Engineer: The target is the flagellar protein FlgN from Bacillota: MASLMDDLIAVMEQEAICYENYLKTANNKKEVIIKGDVPGLQQITQEEEIVAGQLFRLEKKRQAVVSDICTVTNRNAETFTVSALVRDLAARPEESERLKIVADRLSKALEACRQINQTNKMLIEQSLEFLEFTINAFSGLAAAGSSPTYRKKQGDFKEPGSGHSIFDAKQ

The site is a largely helical surface, and the starting design is this 78-residue minibinder: DDDEDEKLLEKILNKLEKLLKKMKDKGDDDDDDEDREFLKILAQSFANLMIFAIRIKFETSDKNIYGGKDKEKKKKLQ

Here is the predicted structure of the unmutated complex.
Amino acid sequence: MASLMDDLIAVMEQEAICYENYLKTANNKKEVIIKGDVPGLQQITQEEEIVAGQLFRLEKKRQAVVSDICTVTNRNAETFTVSALVRDLAARPEESERLKIVADRLSKALEACRQINQTNKMLIEQSLEFLEFTINAFSGLAAAGSSPTYRKKQGDFKEPGSGHSIFDAKQ
Amino acid sequence: DDDEDEKLLEKILNKLEKLLKKMKDKGDDDDDDEDREFLKILAQSFANLMIFAIRIKFETSDKNIYGGKDKEKKKKLQ
Repeated sequence: MASLMDDLIAVMEQEAICYENYLKTANNKKEVIIKGDVPGLQQITQEEEIVAGQLFRLEKKRQAVVSDICTVTNRNAETFTVSALVRDLAARPEESERLKIVADRLSKALEACRQINQTNKMLIEQSLEFLEFTINAFSGLAAAGSSPTYRKKQGDFKEPGSGHSIFDAKQ
Repeated sequence: DDDEDEKLLEKILNKLEKLLKKMKDKGDDDDDDEDREFLKILAQSFANLMIFAIRIKFETSDKNIYGGKDKEKKKKLQ
């Protein structure tokens, strides 16, 4: 029981640290998007993918720890919450407080990440709208008889497998 | 609804693909290459942002804060 509680607290602390690291990266992302800094955004994207992998492993670990806790305490894993566990530990205030502290840390980190993600989403959508407008205006000039020839390409555009879509409402 | 987030991601990424194709059809220019690279990394950055947004939304769901529930749809396939 005590070691399972320590394991739960430890995995949640590691998750909070991961989200706090993502928050730092997401704040930097805002600036590099505004500047159009391609190398900076490439580095940030790599950092995000590392954090996502760490979180995937930690989430699996948390699922396993919670499953063990539910088995030992005869709880239904489908209805388990950390809040319910904190309340049930009221007779053990030092353990209850430790769990509450880490849950609050994780919640604070997640909320901060949610807010910065909303900002970065809007910035990316605005950047795409601006690029689309610019591309369409330039295409109109090319259609009007401006047809420069530029056959020399240094950069390879090698993501044909990017079957991604962007939903863009003009605003 | 999780399906709404996946549809939004797909639609935005399809728009990016169309823009990249439009830039390629326009011709090969050094300035266009920089814009094309920026558009590519914006697409990847948006995909990562949406993946994190979905993850955060699931983790902060009102009745399931930090539970053992998973969001995997693949569990039905087992």

Analyst: The structures are modeled, so read every effect on binding as a prediction rather than a measurement.

Engineer: Binder N64, ending helix 2, has no lasting target contact. Hypothetically, would N64I make binding worse or better?

Analyst: Worse, by prediction. Isoleucine only grazes target T81, the binder shifts, and its neighboring I65 loses a backbone hydrogen bond to target V82. Disturbing that loop may be the cost.

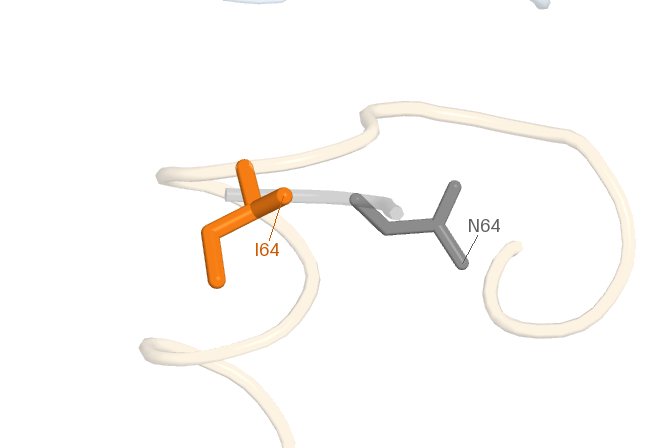
N64I, with the old side chain gray and the new orange; target residues, blue in other close-ups, are too distant to draw. Each close-up shows one of several predicted models, with close polar atoms joined by dashes; the text goes by what most predictions agree on, which may be fewer bonds.

Engineer: Binder L13, in helix 1, also lacks a steady partner. Is L13N an improvement or a regression over the running best?

Analyst: Neither; it is predicted to perform on par. Asparagine doesn't engage the target either, which probably explains the tolerance.

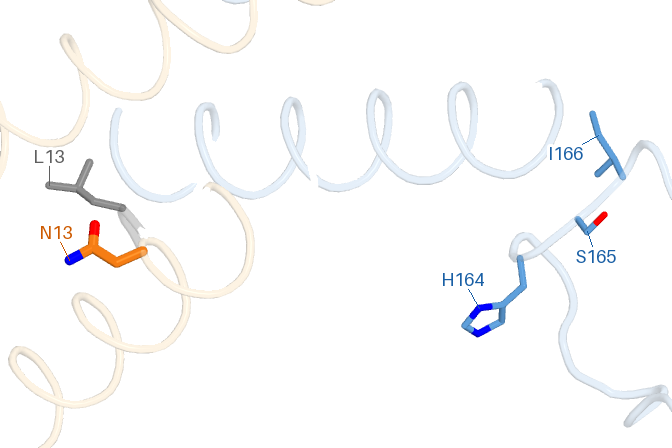
L13N, with target H164, S165 and I166.

Engineer: Binder F52, in helix 2, nestles among target Y22, E48, V51, A52 and L55. Would F52Y tighten or loosen the grip?

Analyst: Neither, in the model. Tyrosine hydrogen-bonds to the backbone of target E48 and A52 but leaves V51 and L55, plausibly an even trade.

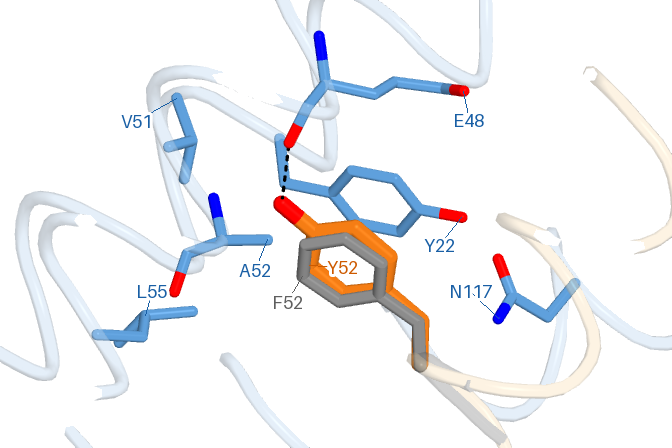
F52Y, with target Y22, E48, V51, A52 and L55.

Engineer: Binder E17, in helix 1, makes no consistent contact. Does E17P enhance binding?

Analyst: No, predicted binding is essentially unaltered. Proline finds no partner, and although it can bend helices, the shifted pose brings gains and a loss that may cancel.

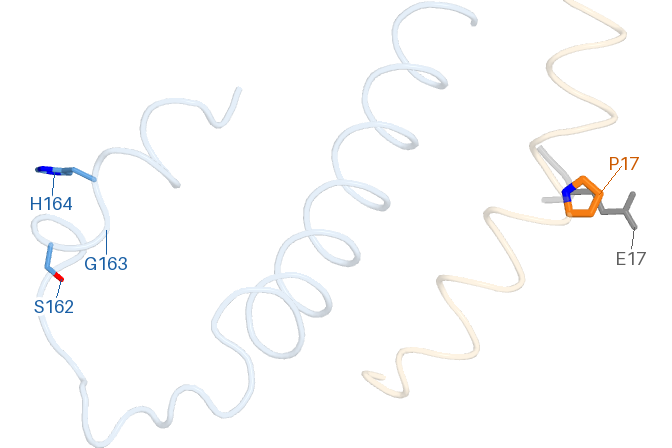
E17P, with target S162, G163 and H164.

Engineer: Binder L19, in helix 1, rests against target E132. Evaluate L19K: better binder, worse binder, or equivalent?

Analyst: A worse binder, as modeled. Lysine forms a salt bridge with target E132, but the pose moves and binder K22 loses target I135 and N136. The new charge pair apparently cannot repay those losses.

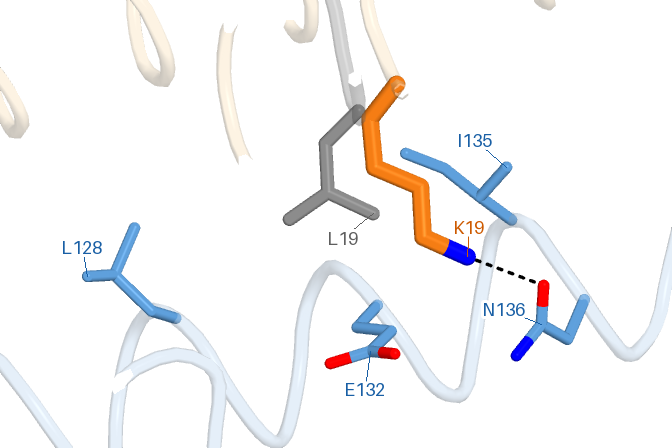
L19K, with target E132, I135 and N136.

Engineer: Binder L49, in helix 2, touches target N117, N120 and K121. Would L49E make binding worse or better?

Analyst: Better, by prediction, and it becomes the running best. Glutamate makes a salt bridge to target K29 and hydrogen bonds to Y22 and N117. This polar pocket probably suits a carboxylate better than a hydrocarbon, despite the negative target E48 nearby.

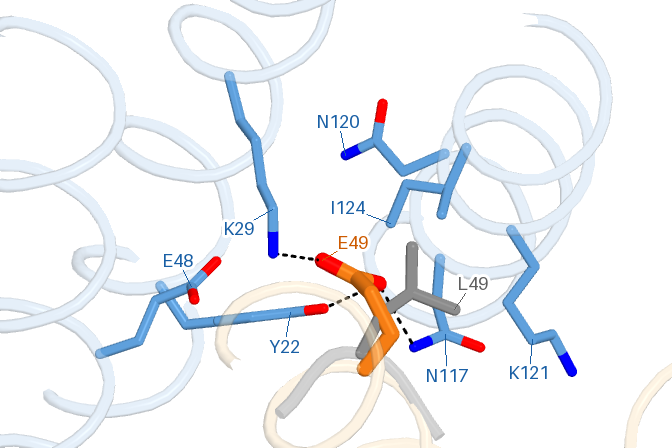
L49E, with target Y22, K29, E48 and N117.

Engineer: Binder L16, in helix 1, leans on target L128. Is L16M an improvement or a regression?

Analyst: Neither; computed binding is on par. Methionine meets the same leucine, so either hydrophobic side chain seems to serve.

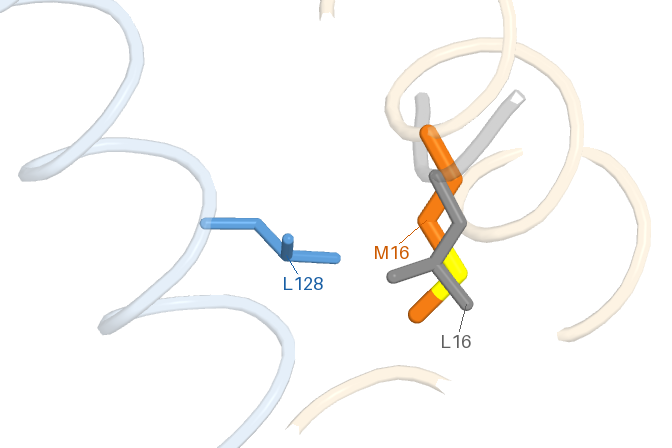
L16M, with target L128.

Engineer: Binder Q78, at the chain's end, has no regular partner. Would Q78K tighten or loosen the grip?

Analyst: Neither is expected. Lysine stays unengaged too, presumably too remote for its charge to matter.

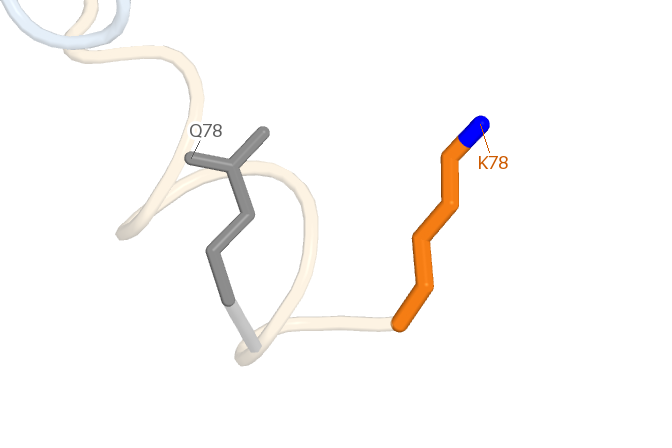
Q78K, with no target residue near enough to draw.

Engineer: Binder K63, late in helix 2, only brushes target E78, F80, T81 and V82. Does K63L enhance binding?

Analyst: Yes, it enhances predicted binding and joins L49E in the running best. Leucine settles against target V82, L106 and S107, with a backbone hydrogen bond to S83. That largely hydrophobic patch likely welcomes leucine, whereas burying a charged lysine is costly.

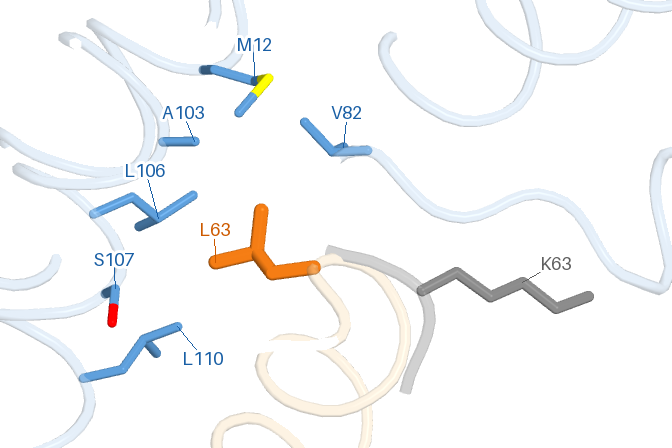
K63L, with target V82, L106 and S107.

Engineer: Binder E49 now pairs with target K29, hydrogen-bonds to N117 and touches N120 and K121. Evaluate E49N: better, worse, or equivalent?

Analyst: Worse, in the prediction. Asparagine keeps only hydrogen bonding with target N117. It is shorter and neutral, so polarity alone seems insufficient. Glutamate's advantage over both asparagine and leucine probably lies in reaching target K29 with a negative charge.

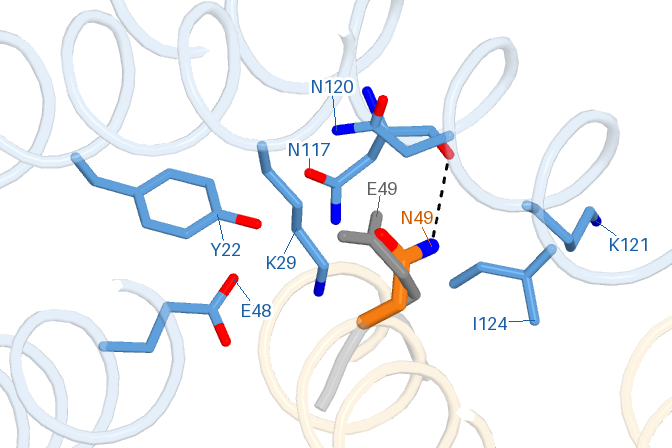
E49N, with target K29, N117, N120 and K121.

Engineer: Binder D31, in the loop between the helices, has no stable contact. Hypothetically, would D31M make binding worse or better?

Analyst: Better, as computed, and this mutant becomes the running best. Methionine reaches target I135, as does binder K22, while binder L8 and I12 gain contacts with target M122 and K121. Covering the nonpolar isoleucine may help seat helix 1.

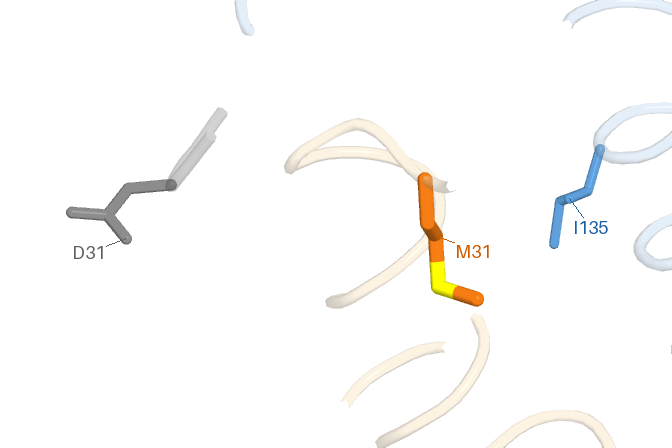
D31M, with target I135.

Engineer: Binder F52 still lies among target Y22, E48, V51, A52 and L55. Is F52M an improvement or a regression?

Analyst: Neither; modeled binding is on par. Methionine retains only target Y22, but binder R55 picks up target Y19 and L55, perhaps compensating. An aromatic ring appears dispensable here.

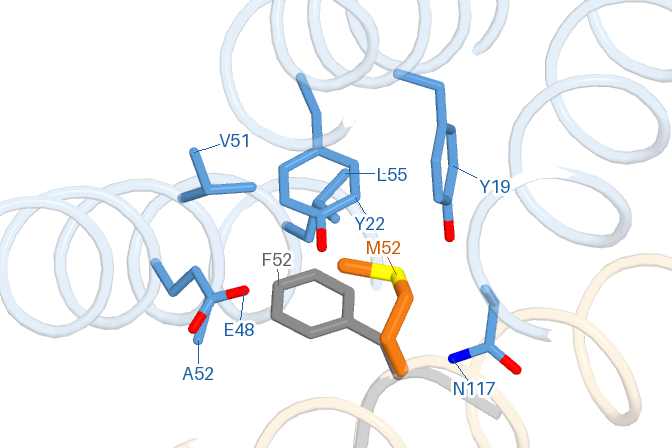
F52M, with target Y19, Y22 and L55.

Engineer: Binder N48, in helix 2, touches and hydrogen-bonds to target E48. Would N48F tighten or loosen the grip?

Analyst: Neither, the model suggests. The ring lies across target T45, E48 and E49, and that broader contact may offset the missing hydrogen bond.

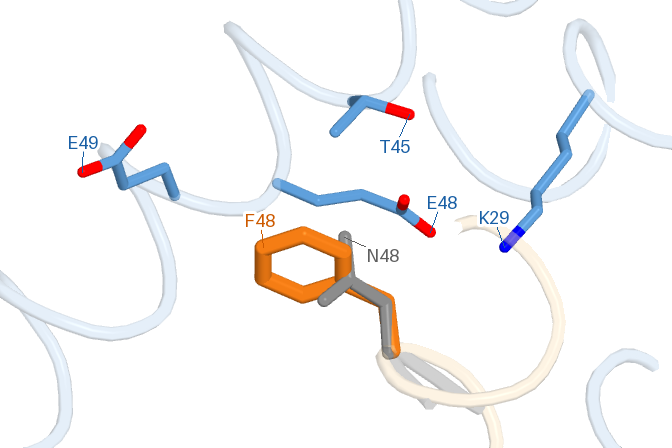
N48F, with target T45, E48 and E49.

Engineer: Binder L42, in helix 2, fits against target I124, S127 and L128. Does L42H enhance binding?

Analyst: No, it sharply reduces predicted binding. Histidine leaves those partners for target L41, the pose changes, and binder L8, I12 and K15 lose contacts. A polar ring probably fits this mostly hydrophobic patch poorly, unsettling both helices.

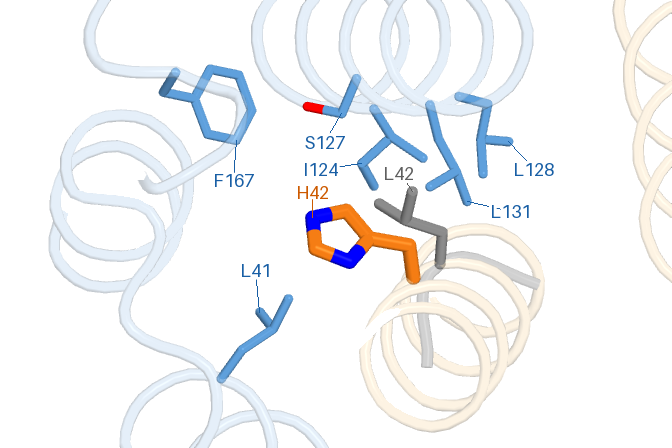
L42H, with target L41, I124, S127 and L128.

Engineer: Binder G68, in the tail, has no persistent contact. Evaluate G68A: better, worse, or equivalent?

Analyst: Equivalent, by prediction. Alanine also stays off the target, so its methyl group likely adds nothing.

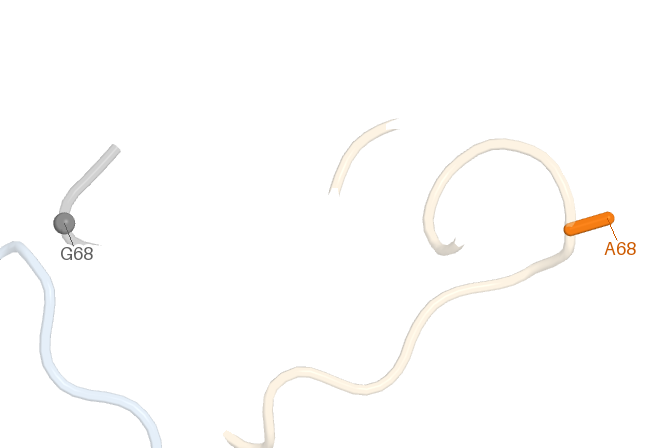
G68A, with no target residue close enough to show.

Engineer: Which design is best overall?

Analyst: The one carrying the replacements L49E+K63L+D31M. It is predicted to bind far better than the start, with a confidently modeled interface: DDDEDEKLLEKILNKLEKLLKKMKDKGDDDMDDEDREFLKILAQSFANEMIFAIRIKFETSDLNIYGGKDKEKKKKLQ

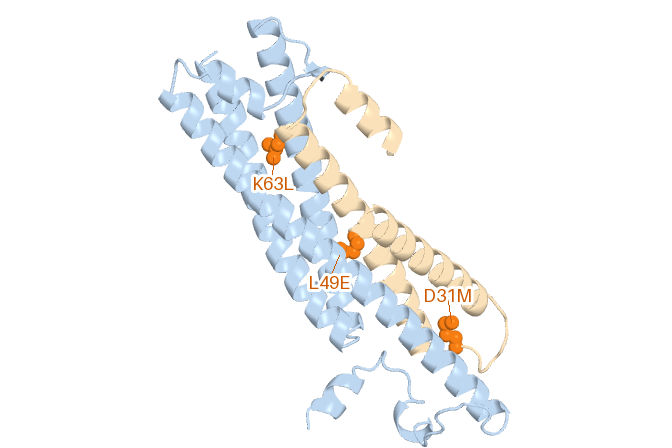
The final complex, with the target pale blue, the binder pale orange and the L49E+K63L+D31M side chains as orange spheres.

Engineer: What does this target want from a binder?

Analyst: The predictions favor a helix 2 with hydrophobic anchors on either side of a charged one: leucine at binder position 42 against target I124 and L128, glutamate at 49 reaching target K29, and leucine at 63 against target V82 and L106. They also favor methionine at loop position 31, beside target I135. Binder position 52 accepts phenylalanine, tyrosine or methionine, 16 takes leucine or methionine, and 48 takes asparagine or phenylalanine.

They disfavor histidine at binder position 42 most strongly, and also asparagine at 49, lysine at 19 and isoleucine at 64. Replacements that stay clear of the target show little effect, and a new salt bridge may not pay when neighboring contacts are lost.